# Nanobody variants against bacterial NADH-quinone oxidoreductase subunit C

The surface this nanobody covered on bacterial NADH-quinone oxidoreductase subunit C centred on an exposed β-strand and the loop leading into it. It extended to the target's N-terminus, part of a helix and several nearby charged side chains. All structures and binding outcomes here were computed, and none was measured.

Target sequence: MSLELNDTLQTLVDGLTENFSDKLIEVYQSSGDTFVRVEADSILEISKYLKKKQHFVFLCDVFGNDRYTSDERFEVVYNLMNLRTQTRVFIKVRVEEENPTLESVSSVWKAAGWNEREVYDMFGVRFENHPDLRRIFMPEDFEYFPMRKEFPLLGIPGSIELPNTTPDTE

Starting nanobody (VHH, 112 residues): EVQLVESGGGLVQAGGSLRLSCVASGIDYMLLHMAWYRQPPGNERDWVATIRVKSTEYADSVKGRFTVSRDNAKNTLYLQMNSLEPEDTATYYCWDKGLEIWGQGTLVTVSS

Predicted starting complex, target first:
């Protein structure tokens, strides 16, 4: 291991290694930020642990990413902060395109309620046990998800201009 | 740029042993969920072994003969192969689930 972790992050990684060992997929640093990817089915349990035992009480953001891959197409990222130590960590999970579903963490951080609705609205990732999962920006009966990479290619009113090329991912 | 580089392959007689290494370049990454695969000549890649943070798992064909391990300080994955048989002849690849990358492979040839 050649990561440079401060005391808070080292305690976090050690705790995840001890308590969620086989749920950890990757830990890395990029541009001064630390990222931890975990199995999607563990997100609620890990979220409870992060808040209760590691004191990451502040959820700064939840956002989605369309990787445009055949496996684990969608990624959801939770930007968390331990306010006492001013330490940030990004928790990542991935879900399959065919049934893109996660457990809601709105029971852990109330701010997640709105952010999860944004991810649902834009990417179609569903959050189980969310108190009010419905679209924010698109009409409720809108049958597409605008932040999916194929959306501009469909020629739908309001979509981005269609490229004339096949997607690069295969 | 992160790359996986396998080494330790070569020619060995049946019943012999080899230890393969897979070294990850890059200083900003933890190796948590990795696997070994092998591709016999003219065949598809077959799963050999997986290592997670606390657990290991093996294909039935190698259980008891192969041991996967990791040295986190060196960013290195190992495959200890004992009691080698000619059917173990293959190019061996390491794979990292997090990075979703393969190494270039190292050839193991087991002669009878």
């Amino acid at each position: 291991m050649s990561l440079e972790l401060n005391d808070t992050l080292q305690t976090l990684v050690d705790g995840l290694t001890e308590n969620f060992s086989d749920k950890l997929i990757e830990v890395y640093q990029s541009s001064g930020d630390t990222f931890v990817r975990v199995e999607a089915d563990s997100i609620l349990e890990i979220s409870k642990y992060l808040k209760k035992k590691q004191h990451f009480v502040f959820l700064c953001d939840v956002f989605g990413n369309d990787r445009y891959t055949s496996d684990e197409r969608f990624e959801v990222v939770y930007n968390l902060m331990n306010l006492r130590t001013q330490t940030r960590v990004f928790i990542k999970v991935r879900v399959e395109e065919e049934n893109p579903t996660l457990e809601s963490v709105s029971s852990v951080w109330k701010a997640a309620g709105w952010n999860e609705r944004e991810v649902y609205d834009m990417f179609g990732v569903r959050f189980e046990n969310h108190p009010d999962l419905r679209r924010i920006f698109m009409p409720e009966d809108f049958e597409y998800f605008p932040m999916r990479k194929e959306f501009p290619l469909l020629g739908i009113p309001g979509s981005i201009e269609l490229p004339n090329t096949t997607p690069d991912t295969e | 740029e992160v790359q996986l580089v396998e080494s330790g392959g070569g020619l060995v007689q049946a019943g012999g042993s080899l230890r393969l290494s897979c070294v990850a370049s890059g200083i900003d990454y933890m190796l948590l969920h990795m696997a070994w695969y092998r591709q016999p000549p003219g065949n598809e890649r077959d799963w050999v072994a997986t290592i997670r943070v606390k657990s290991t798992e093996y294909a039935d064909s190698v259980k008891g003969r192969f041991t996967v391990s990791r040295d986190n300080a060196k960013n290195t994955l190992y495959l200890q192969m004992n009691s080698l048989e000619p059917e173990d002849t293959a190019t061996y690849y390491c794979w990292d689930k997090g990075l979703e990358i393969w190494g270039q492979g190292t050839l193991v040839t087991v002669s009878s």

Residues are numbered sequentially along each chain, not by an antibody scheme. Each mutant was made from, and compared with, the best design up to that point, called the template.

## CDR contacts from the target's N-terminus to its charged patch

L31R replaced a CDR1 leucine that only grazed target M1. The mutant scored level with the template and was not kept. The arginine found no stable partner, which suggested that this side chain contributed little to the interface.

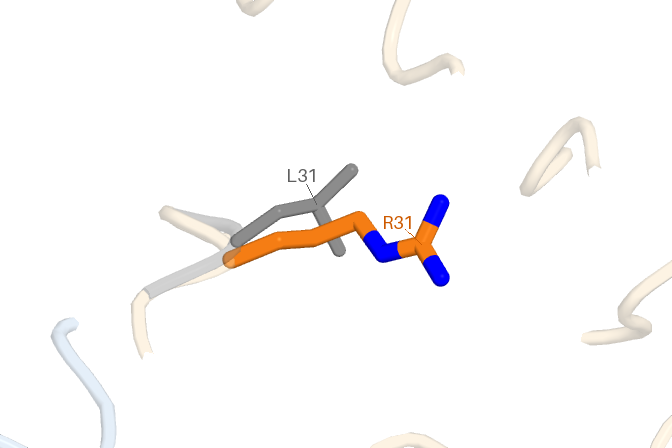
L31R, with the old side chain in gray and the new one in orange; target residues, blue in the close-ups, are too distant to be drawn here. Throughout, dashed lines are the polar contacts of just the one model drawn; the discussion ignores those that don't recur across predictions.

K97Y changed a CDR3 lysine that lay against target I25, formed a salt bridge with target E72 and hydrogen-bonded through its backbone to target R37. The substitution was predicted to weaken binding greatly, and the nanobody could no longer be placed reliably on the target. A rigid, neutral ring was probably a poor substitute for a flexible chain ending in a positive charge.

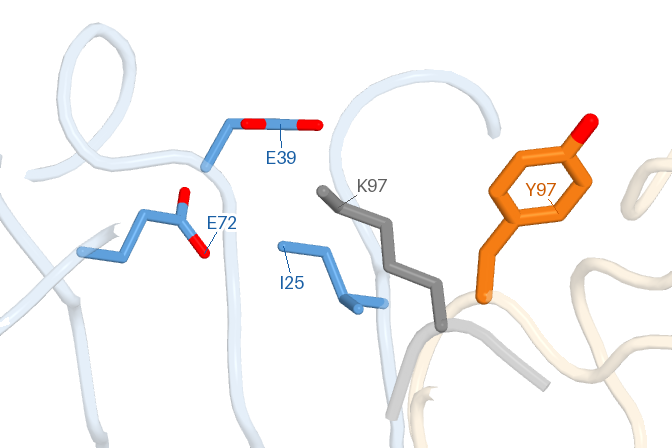
K97Y with target I25, E39 and E72.

In CDR2, S55R put arginine in place of a serine that hydrogen-bonded to target D22. Predicted binding was essentially unchanged, so the serine stayed. The arginine formed a salt bridge with the same aspartate, apparently trading one polar contact for another of similar value.

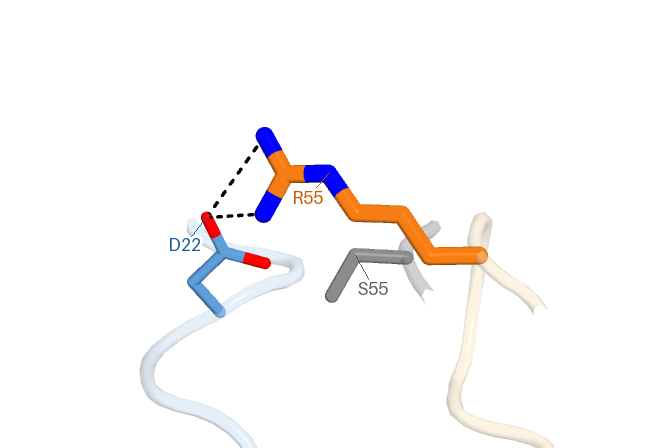
S55R with target D22.

L99K altered a CDR3 leucine that made only glancing contact with target E26. The modelled interaction got stronger, and this mutant became the template. The lysine lay along target E26 and formed a salt bridge with it. It likely suited this spot because it retained a hydrocarbon stretch for packing while supplying a countercharge that leucine lacked.

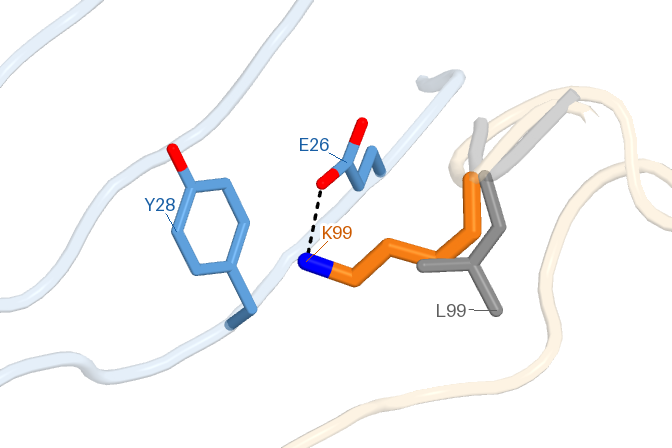
L99K with target E26 and Y28.

## Along the target's exposed strand

K97V shortened the binder lysine that, in this template, rested on target I25 and made a backbone hydrogen bond to target R37. The result was a predicted loss, and K97 was retained. Valine only brushed target R37, and the packing against target I25 was gone. Together with the tyrosine mutant, this suggested a need for lysine's reach, flexibility or charge, without separating the three.

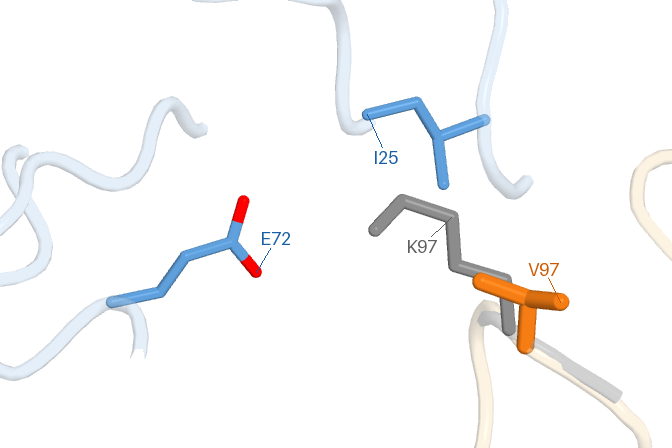
K97V with target I25 and E72.

L32D introduced an aspartate where a CDR1 leucine nestled against target L24, I25, E26 and V27. This mutant scored far below the template. No dependable bound arrangement emerged, so the new contacts could not be read. The substitution presumably removed central hydrophobic packing while pushing a negative charge, costly to strip of water, toward target E26.

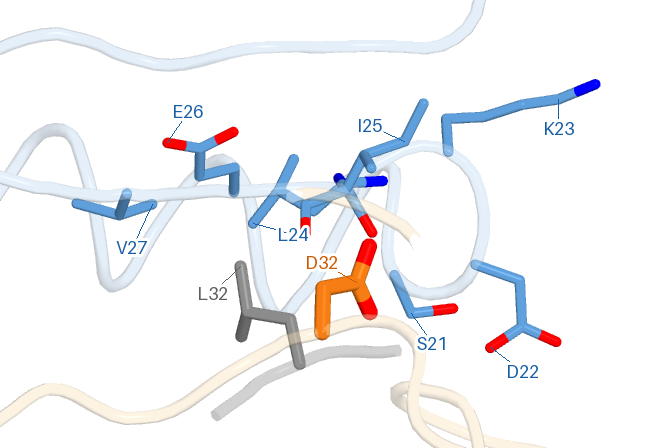
L32D laid onto the template's pose, with target residues S21 through V27.

D28N swapped an acid for its amide in CDR1, where the aspartate's backbone hydrogen-bonded to target S2 and to the backbone of target Q29. The mutant was predicted to bind better, and N28 joined K99 in the template. The asparagine made main-chain hydrogen bonds with the backbones of both residues and also packed against target Q29, while binder V2, L31 and N75 gained contact with target M1. Removing a negative charge near a generally acidic target may have let the loop settle closer.

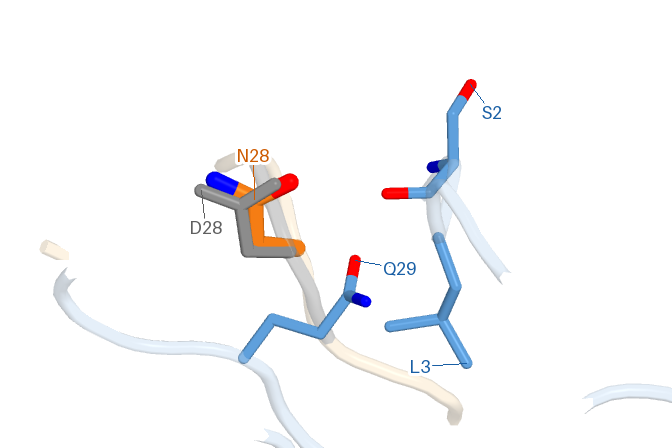
D28N with target S2, L3 and Q29.

## Around target D22 and I25

S55V removed the hydroxyl from the CDR2 serine, which now hydrogen-bonded to target D22 through both side chain and backbone. There was no clear predicted gain or loss, and the template stood. Valine made no lasting target contact, and the contacts of CDR1 shifted. Since serine, arginine and valine all fared alike, the bonds from this position appeared dispensable.

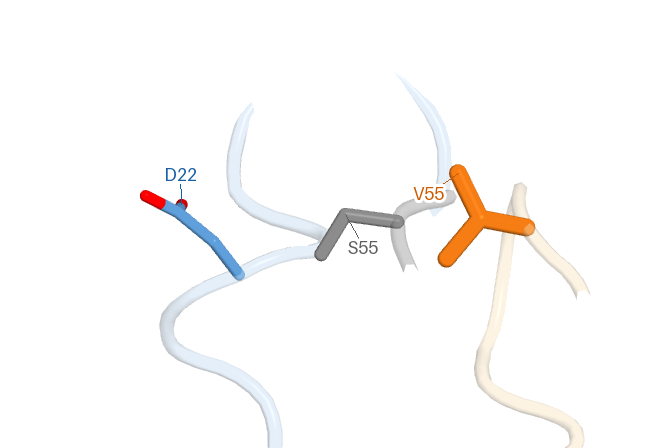
S55V with target D22.

G98D added a side chain to a CDR3 glycine whose backbone hydrogen-bonded to target R37. The modelled interaction got weaker, so glycine was kept. The aspartate lost that bond and merely skimmed target I25, forming no salt bridge with target R37. Glycine may have allowed a backbone shape or close approach that aspartate could not, although the added charge could also have been responsible.

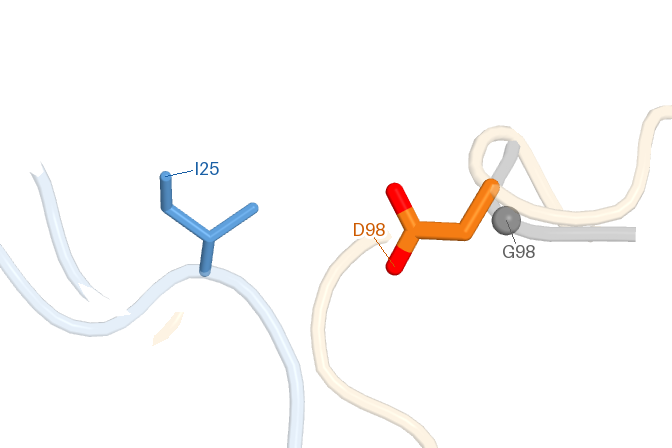
G98D with target I25, the template binder laid onto the mutant's pose.

H33Y enlarged a CDR1 ring that had been in marginal contact with target I25. This substitution was predicted to strengthen binding and was carried forward with D28N and L99K. The tyrosine packed against target I25, while binder K97 left that residue and regained its salt bridge with target E72. Binder R52 also gained a hydrogen bond to the backbone of target L24. The larger ring probably covered the hydrophobic isoleucine better, though the neighbouring adjustments may have contributed.

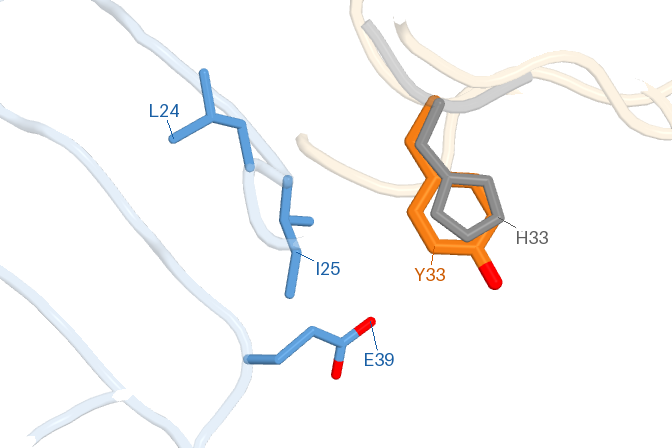
H33Y with target L24, I25 and E39.

## CDR1 near the target's N-terminus and CDR2 at its D22 loop

Y29F took the hydroxyl off a CDR1 tyrosine that lay against target M1, E26 and Y28. The mutant scored on a par with the template and was not adopted. Phenylalanine made only faint contacts with target L3, V27 and Y28. The contacts did not explain why this looser packing carried no evident cost.

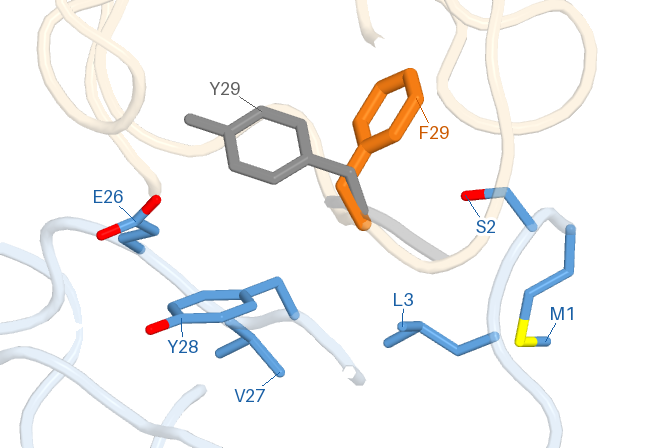
Y29F with target M1, S2, L3, E26, V27 and Y28.

G26L added bulk at a CDR1 glycine that scarcely reached target M1. The modelled interaction held steady, leaving the template as it was. Leucine engaged target M1 no more than glycine had, consistent with a position on the rim. Binder K97 lost its backbone bond to target R37 without an apparent penalty.

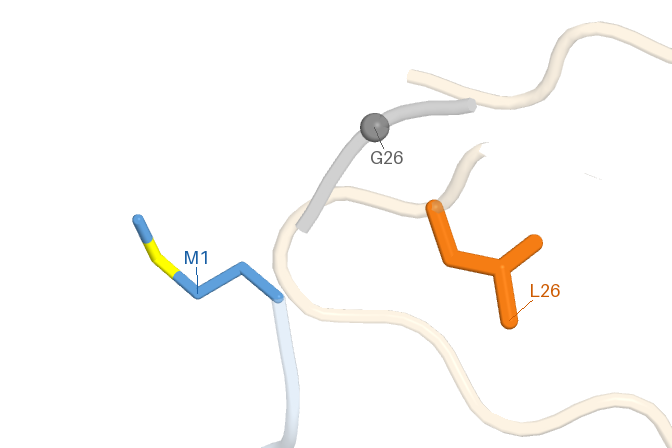
G26L with target M1.

R52E reversed the charge of a CDR2 arginine that hydrogen-bonded to the backbones of target D22 and L24, leaned on that aspartate and formed a salt bridge with target E39. A large predicted loss followed, and R52 stayed. Glutamate held no steady contact, and binder L32 and Y33 lost their packing against target V27 and I25, respectively. A carboxylate cannot donate hydrogen bonds to backbone carbonyls, and it was probably repelled by the target's two acidic side chains.

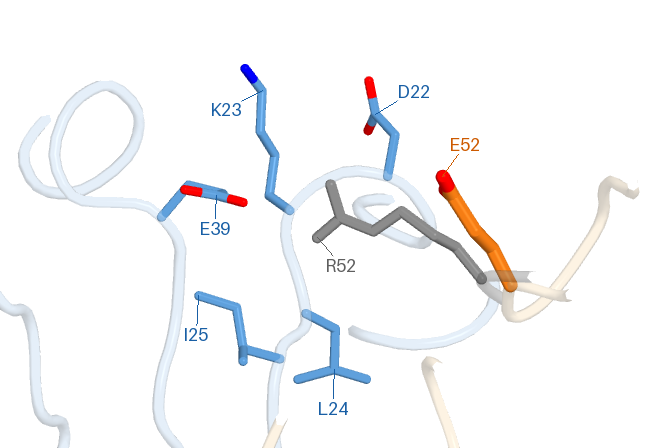
R52E with target D22, K23, L24, I25 and E39.

L31M placed methionine at the CDR1 leucine that lightly touched target M1. The mutant was predicted to bind about as well as the template, which was retained. Like arginine before it, methionine had no persistent target contact, again suggesting a peripheral position.

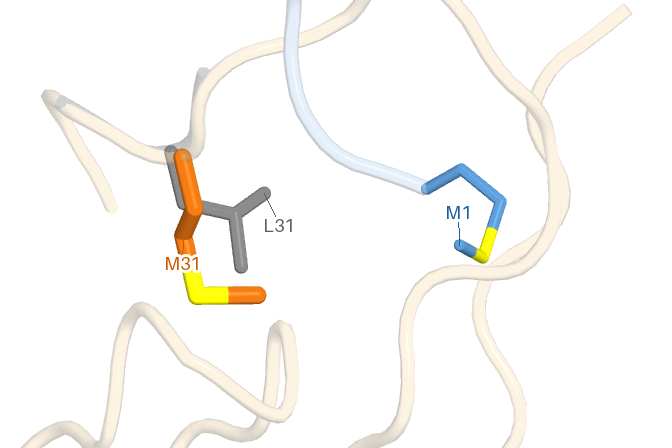
L31M with target M1.

I27G removed a CDR1 side chain at a position just within reach of target S2. It scored neither clearly above nor below the template and was not carried forward. Glycine kept the same faint contact, while binder N28 lost its backbone bond with target S2 and its packing on target Q29. Neither the isoleucine nor those particular contacts seemed essential.

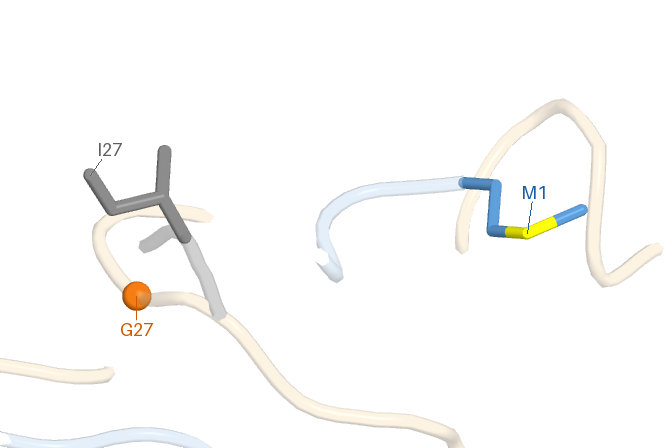
I27G with target M1.

## The whole interface

The best design combined D28N, H33Y and L99K. It scored far above the starting nanobody, and its interface was predicted with confidence.

Final sequence: EVQLVESGGGLVQAGGSLRLSCVASGINYMLLYMAWYRQPPGNERDWVATIRVKSTEYADSVKGRFTVSRDNAKNTLYLQMNSLEPEDTATYYCWDKGKEIWGQGTLVTVSS

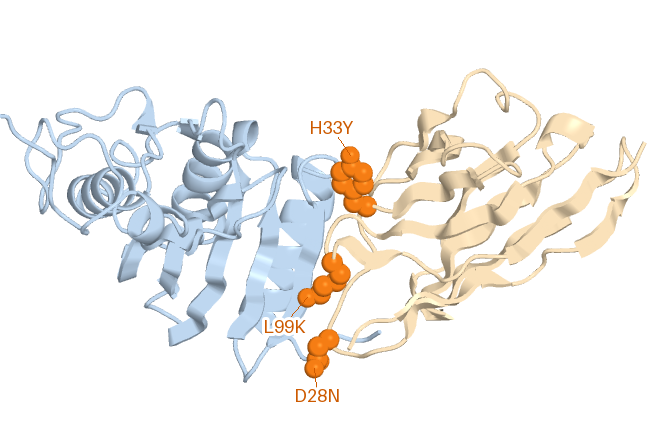
The final complex, with the target in pale blue, the binder in pale orange and the side chains changed by D28N, H33Y and L99K as orange spheres.

The predictions favored a binder that covered the target's strand with hydrophobic CDR1 side chains: leucine at 32 across target I25 to V27, and tyrosine at 33 on target I25. At binder position 28, which paired with the target's backbone, neutral asparagine was preferred to aspartate. Binder M30 packed against target L3, V13 and V27, and binder E100 formed salt bridges with target R67 and R94, but neither was varied, so their importance remained untested.

Around that core, the predictions favored long, positively charged side chains facing the target's acids: binder R52 at target E39 and the D22 loop, binder K97 near target E72, and binder K99 at target E26. Glycine was preferred at binder position 98, where the backbone met target R37. Binder positions 26, 27, 29, 31 and 55 tolerated the substitutions tried but gained nothing, even from a new salt bridge at 55. The changes to avoid in the binder, by these predictions, were acidic residues at 32, 52 or 98, and tyrosine or valine in place of K97.